The target is a DUF4911 domain-containing protein from Bacteria candidate phyla.

Target sequence: MKNPVEPPEDTVALFVEMNEKDVHFLEMIIIAYDGVAHLRRDWFERDGRRFFKILVSPDLVDELRRILDNTKKYIQIGEIRTSL

Starting antibody Fv, with heavy (H:) and light (L:) chains each numbered sequentially: VH: EVQLQESGPSLVKPSQTLSLTCSVTGDSVTSKTWSWIRKFPGNKLEYMGYIIRSGDTYYHPSLKSRISITRDTSKNQYYLQLNSVTTEDTATYYCARGVLSYWGQGTSVTVSS VL: DIVLTQSPATLSVTPGDSVSLSCRASQSIDLVLHWYQQKSHESPRLLIKYTNQRSSGIPSRFSGSGSGTDFTLSINSVETEDFGMYFCQQNHNDHKTFGGGTKLEIK

A model of the two together, with the target as the first chain:
């Protein structure tokens, strides 16, 4: 499979290792930043760790990474990956 | 259609401050991440820094003591200031948006006596 | 800083050849690697973002692959308009860096 059938929607996914109990807090932070991204509430498991998917425009990825870094002051955020 | 256009002096003397403007049309300077990149003689690219929607800025560590990126929302422009320039700052300077999908044409700046 | 090493420095080919350009990172950058083309007297153009996602309007002959530290840009059947400089760029953390570039030139 060499080429996607559809043009890119210009969205990237970040997979954030975090506790489910903190998802609501992070979602509220994202909303406060004028909807910089979209946090999915369902989780993915890899190597016994849970990841939550955040959809973000490539043009806003740097802002999102900044927000996640600052959010580490309040909740546990582990690895941030672009794939699982 | 998003367009970026650099402007400023083409010649700056050593020890002076280099000031460049990026004029943006087709988008707001407060809606995305906006960057400055430069290309040295010999085809080496350097990511100088960027400003995000909140106005926070991030600079390459080697430039942190002498670089400033600012913006003016009423003019829809953002700016580069590079203090205390030397001949090693001779380069083509580009403004760009996001994951660098939109670039300006570039402006050539020579630092010389 | 994360150092990106591109190889070869220069690649001389005949139109119609298929080529691969290498970019190696000094530490893992996951998939956060972008490729740009810069032709003579032009601004850089984004070709591939996040290792393998073609930017809008980029021909299907360009493709990217890799992960972690080893990344490849492939051009299937080089066309005359493809000659120029190719740069990789990592965006894994706030200290963004470019590779030194590969010059693709006509043989």

All structures and outcomes here are computed predictions, not assay measurements.

## Candidate 1

H:R97N + L:Y50F changes an arginine that forms a salt bridge with target D59 and a tyrosine resting against target V12. Predicted binding is essentially unchanged, and the starting sequence remains the working design. H:N97 only grazes D59, while L:F50 keeps the V12 contact, suggesting that neither the bridge nor the hydroxyl is essential here.

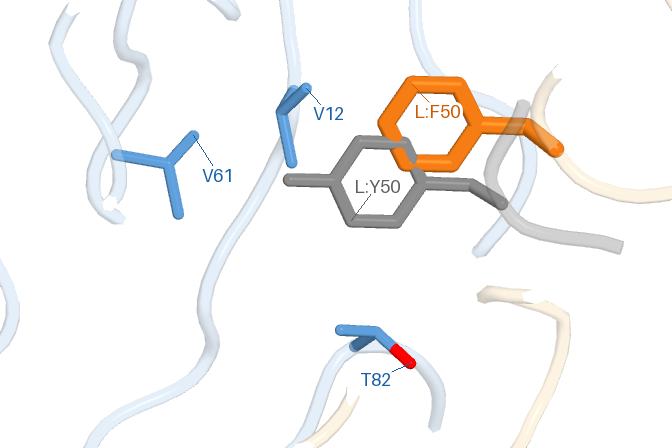
L:Y50F beside target V12, V61 and T82, with the old side chain gray, the new one orange and target residues blue. Here and below, any dashes link polar atoms that lie close in one sampled model; the description keeps to bonds found in a majority of the models.

## Candidate 2

H:K32Y + L:H92L replaces a CDR-H1 lysine lying against target D59 and a CDR-L3 histidine just within reach of target R65. The modelled interface improves, and both mutations enter the working design. H:Y32 covers target L60 as well as D59, whereas L:L92 remains peripheral. The ring's broader contact may explain the gain, although the mutations are not tested separately.

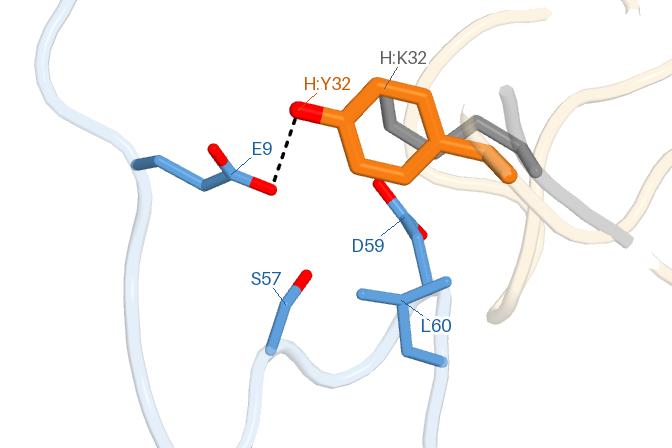
H:K32Y with target E9, S57, D59 and L60.

## Candidate 3

H:T33K + L:Y50G alters a threonine hydrogen-bonded to the target D59 backbone and the CDR-L2 tyrosine covering target V12 and T82. Predicted binding is greatly reduced, and the pair is dropped. The complex cannot be modelled reliably. Lysine may crowd a close backbone approach, and glycine removes a whole packing surface.

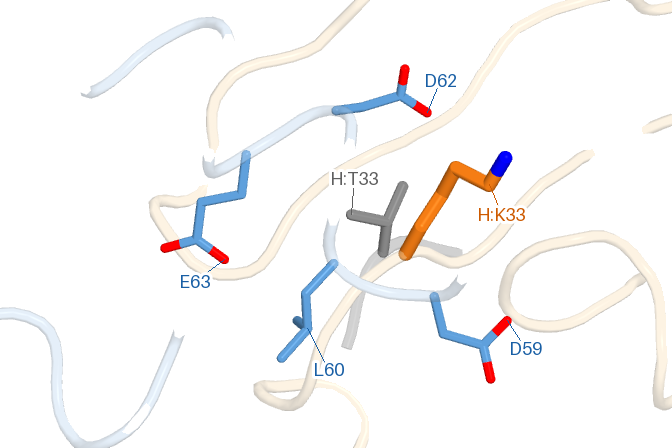
H:T33K laid onto the earlier design's pose, near target D59, L60, D62 and E63.

## Candidate 4

L:L31Y puts an aromatic ring where a CDR-L1 leucine meets target S83. The mutation is disfavored by the calculation and is not kept. The binding geometry is too uncertain to assign new contacts, but a rigid, bulky ring may fit poorly beside this target loop.

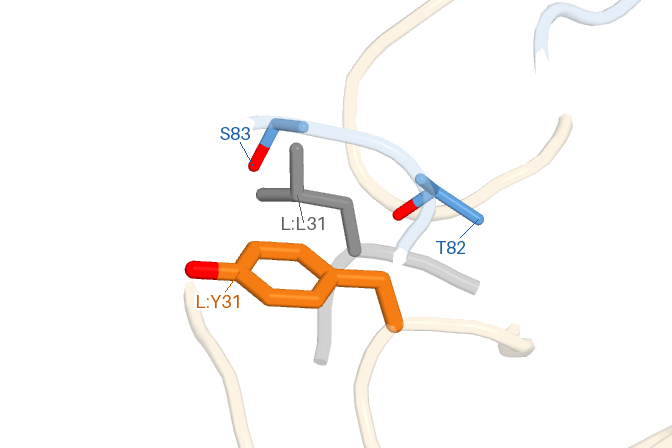
L:L31Y next to target T82 and S83.

## Candidate 5

L:Y50M + L:K96R exchanges the tyrosine on target V12 and T82 and a CDR-L3 lysine that pairs with target D62, close to target R65. The modelled interface deteriorates sharply, so the working design stands. No dependable arrangement emerges. Loss of the flat ring, altered salt-bridge geometry or both could be responsible.

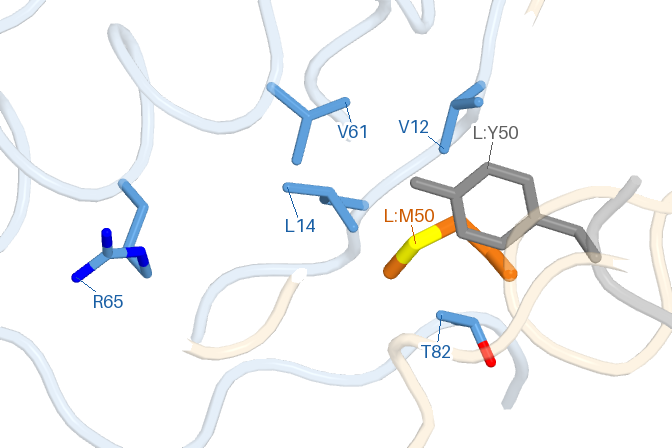
L:Y50M among target V12, L14, V61, R65 and T82.

## Candidate 6

H:I52L + H:V99L modifies a CDR-H2 isoleucine touching target E63 and R66 and a CDR-H3 valine against target P58. The pair is predicted to boost binding and is carried forward.

H:L52 additionally reaches target D62, while H:L99 preserves the P58 contact and a backbone hydrogen bond to target D59. H:T33 shifts its hydrogen bonding from D59 to E63, and H:R53 trades its E63 salt bridge for a backbone hydrogen bond. Leucine at H:52 may better fit the aliphatic parts of the charged helix residues, though either mutation could contribute.

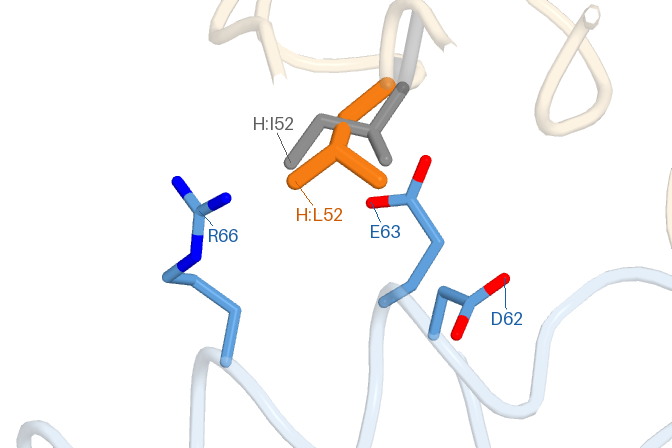
H:I52L against target D62, E63 and R66.

## Candidate 7

H:D56Y + H:S101L replaces an aspartate salt-bridged to target R66 and a serine hydrogen-bonded to target D59. The combination is computed to be strongly unfavorable and is discarded. H:Y56 lies against R66 and hydrogen-bonds to it, but offers no opposing charge. H:L101 loses the D59 bond and only brushes target D10, and H:Y50 loses its bond to R66. Added nonpolar surface appears to be a poor substitute for these polar interactions.

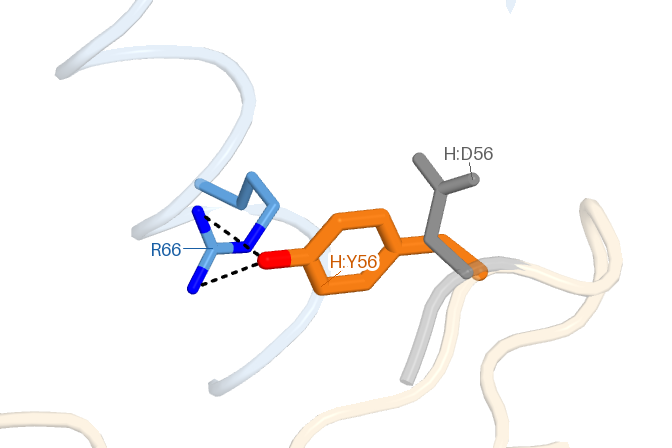
H:D56Y beside target R66.

## Candidate 8

H:S101G + L:D30P changes the same serine and a CDR-L1 aspartate that hydrogen-bonds to the backbone and side chain of target T82. Predicted binding falls steeply, and neither mutation is retained. The antibody has no reliable placement. Neither new side chain can form hydrogen bonds, and both may alter loop conformation.

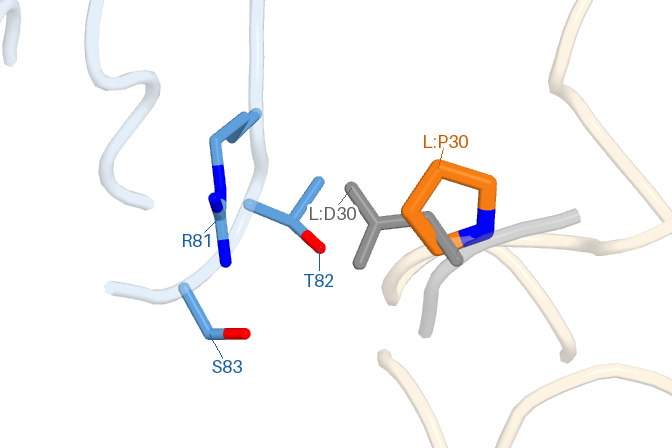
L:D30P superimposed on the earlier design's pose, with target R81, T82 and S83.

## Candidate 9

L:N93Q lengthens a CDR-L3 residue that has no consistent target contact. The calculation is about neutral, leaving the working design as it is. L:Q93 just reaches target R65, and H:R97 settles against target D59, but these additions seem too marginal to matter.

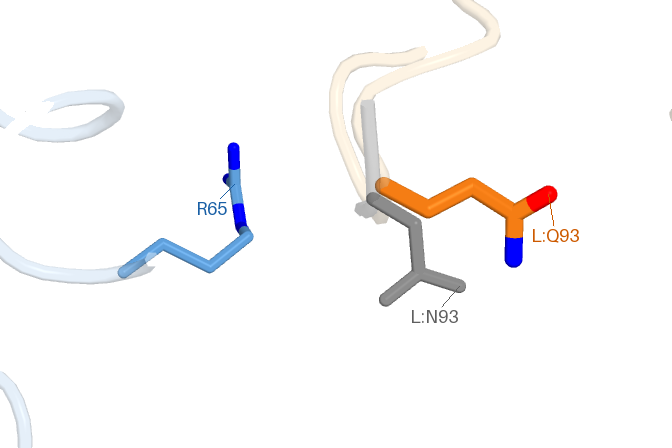
L:N93Q near target R65.

## Candidate 10

H:S54T adds a methyl group to a CDR-H2 serine that skims target E63. The calculation favors it, and it joins the working design. H:T54 lightly touches target Y33 as well as E63, and neighboring H:R53 regains its E63 salt bridge. With so little direct contact, the branched side chain may act by steadying the loop.

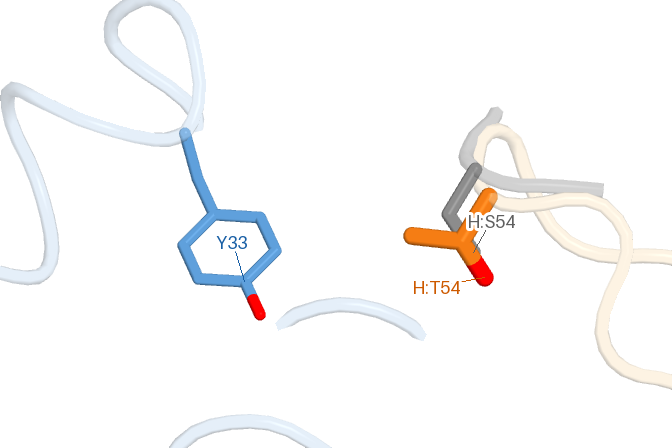
H:S54T beside target Y33.

## Candidate 11

H:L52Y enlarges the leucine seated against target D62, E63 and R66. It is predicted to diminish binding greatly, and leucine stays. No trustworthy bound structure results, possibly because tyrosine is too large for the space against the helix.

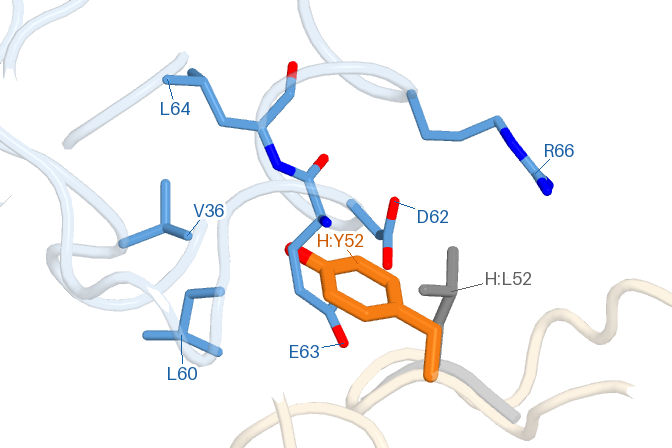
H:L52Y placed on the earlier design's pose, with target residues including D62, E63 and R66.

## Candidate 12

H:L52E + L:D30E puts a charge at that helix-facing leucine and lengthens the aspartate bonded to target T82. The pair is strongly disfavored by the calculation and is set aside. The new contacts are uncertain. H:E52 may be repelled by target D62 and E63, while L:E30 may overshoot its hydrogen-bonding position.

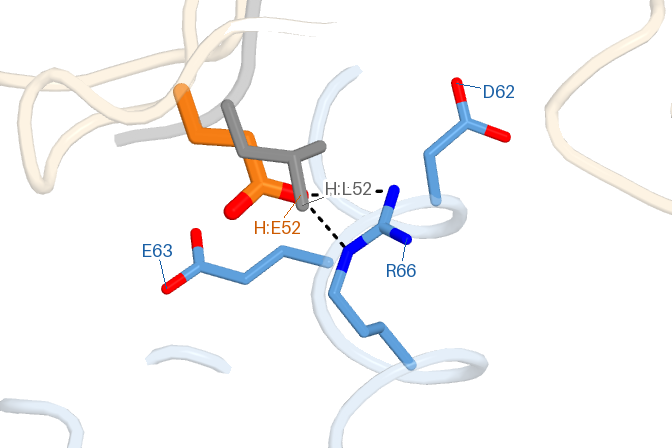
H:L52E facing target D62, E63 and R66.

## Candidate 13

H:Y50W replaces a CDR-H2 tyrosine that lies against target D62 and hydrogen-bonds to target R66. Predicted binding is reduced, so tyrosine is retained. H:W50 touches both residues but lacks the hydrogen bond, and H:T33 loses its bond to target E63. A new salt bridge between L:D94 and R66 apparently does not compensate.

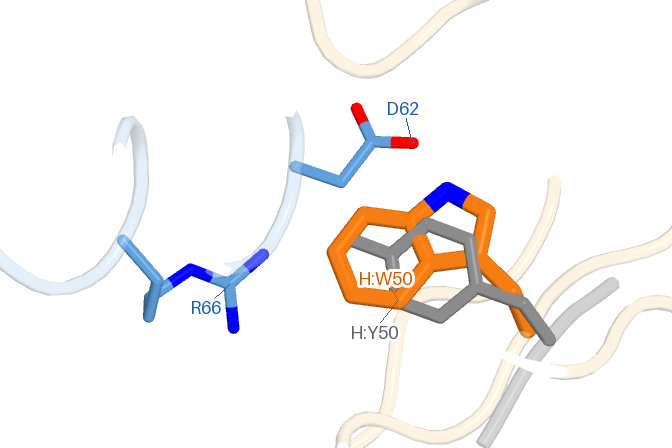
H:Y50W with target D62 and R66.

## Candidate 14

H:T33A + H:Y50E changes the threonine bonded to target E63 and the tyrosine contacting target D62 and R66. The modelled interface deteriorates severely, and both mutations are dropped. No clear binding mode is found. Alanine lacks the threonine hydroxyl, and glutamate would replace a ring with negative charge near D62, so either could be costly.

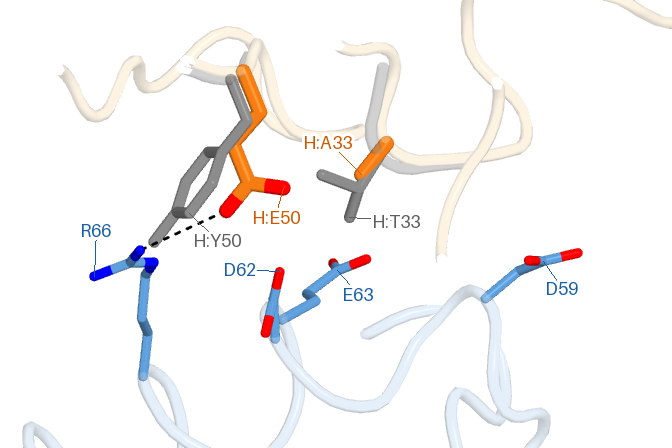
H:T33A + H:Y50E near target D59, D62, E63 and R66.

## Candidate 15

H:L52R + L:L31F substitutes the heavy-chain leucine on target D62, E63 and R66 and the light-chain leucine on target S83. The result is computed to be highly unfavorable and is not adopted. The complex is poorly defined. Despite the nearby acids, arginine may be too long or be repelled by R66, and phenylalanine may share the difficulty of tyrosine at L:31.

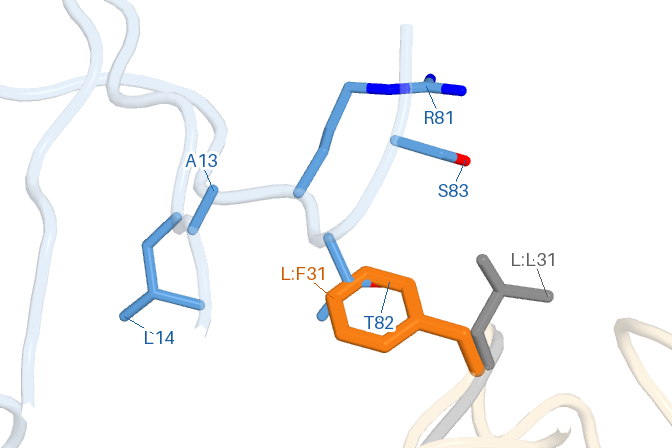
L:L31F overlaid on the earlier design's pose, near target A13, L14, R81, T82 and S83.

## Candidate 16

L:K96R, now alone, replaces the lysine salt-bridged to target D62 and close to target R65. Predicted binding is much reduced, and lysine remains. Arginine keeps the D62 bridge, but the bridges from H:R53 to target E63 and H:D56 to target R66 disappear, as does the L:D30 bond to the target T82 backbone. The larger charged group may shift the whole interface, which could also account for the loss in candidate 5.

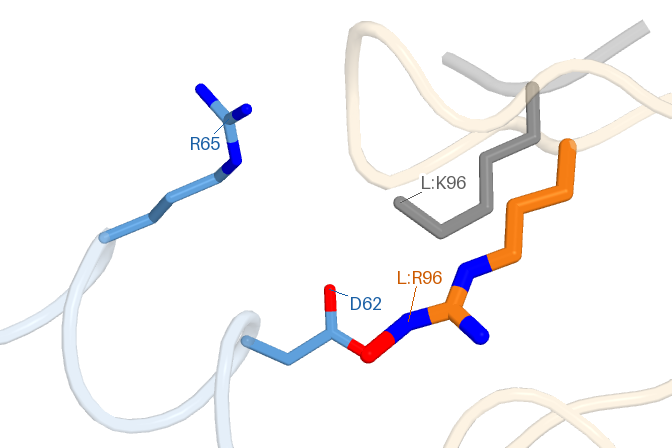
L:K96R beside target D62 and R65.

## Candidate 17

H:G98K introduces a long side chain at a CDR-H3 glycine in faint contact with target D59. The calculation strongly disfavors it, and glycine is kept. The antibody cannot be placed with confidence. Lack of room or strain in the loop may outweigh any attraction to D59.

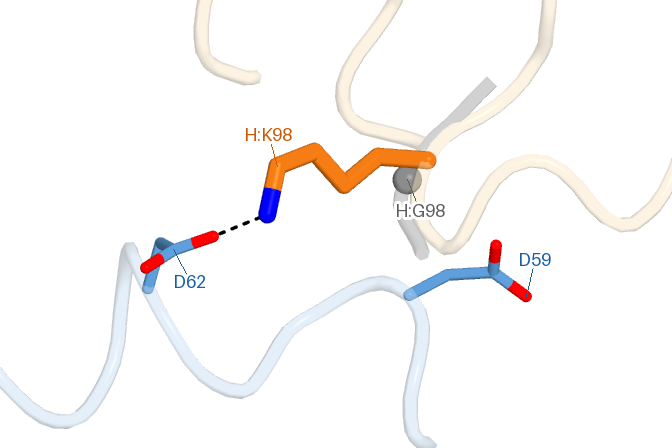
H:G98K near target D59 and D62.

## Candidate 18

L:L31K + L:V32R makes basic two CDR-L1 residues that rest on target S83 and T82, respectively. The modelled interface improves, and both mutations are kept.

L:K31 only skirts T82 and S83. L:R32 maintains the T82 contact and hydrogen-bonds to the target I80 backbone, despite nearing the like charge of target R65. Elsewhere, the H:T57 backbone bonds to target R66 and H:T33 returns to the target D59 backbone, while H:T33 and H:R53 lose hydrogen bonds to target E63. Arginine's reach is a plausible benefit, but its effect is not separated from that of lysine.

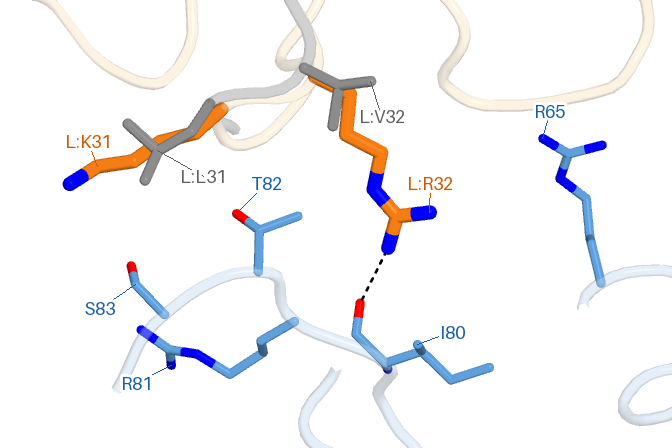
L:L31K + L:V32R with target R65, I80, R81, T82 and S83.

## Final design

The best design carries H:K32Y + H:I52L + H:S54T + H:V99L + L:L31K + L:V32R + L:H92L. Its predicted binding is greatly improved over the start, and its interface is modelled with moderate confidence.

Final sequence: VH: EVQLQESGPSLVKPSQTLSLTCSVTGDSVTSYTWSWIRKFPGNKLEYMGYILRTGDTYYHPSLKSRISITRDTSKNQYYLQLNSVTTEDTATYYCARGLLSYWGQGTSVTVSS VL: DIVLTQSPATLSVTPGDSVSLSCRASQSIDKRLHWYQQKSHESPRLLIKYTNQRSSGIPSRFSGSGSGTDFTLSINSVETEDFGMYFCQQNLNDHKTFGGGTKLEIK

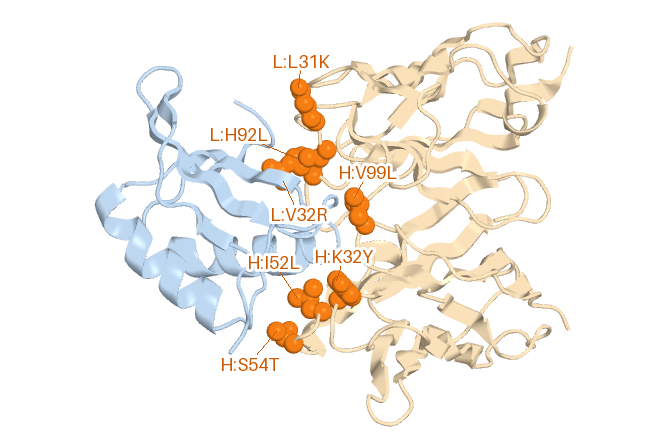
The final complex, with the target pale blue, the binder pale orange and side chains that differ from the start as orange spheres.

## What the predictions favor

The predictions favor a binder that combines compact packing with polar partners along target P58 to R66. At the target loop, an aromatic H:Y32 covers D59 and L60, an aliphatic H:L99 meets P58, and H:T33, H:R97 and H:S101 engage D59, although the arginine appears replaceable. At the target helix, leucine is preferred at H:52, beside H:R53 and a small branched H:T54. Charges are matched by H:R53 with E63, H:D56 with R66 and L:K96 with D62, while H:Y50 adds a hydrogen bond to R66.

Around target V12 and I80 to S83, the favored light chain offers an aromatic ring at L:50, a short hydrogen-bond acceptor at L:30 and the flexible basic pair L:K31 and L:R32.

Single mutations argue against tyrosine at H:52 or L:31, tryptophan at H:50, lysine at H:98 and even the conservative arginine at L:96. Paired mutations suggest, less directly, avoiding charge at H:52, an acid at H:50 and loss of the short polar side chains at H:33, H:56, H:101 and L:30.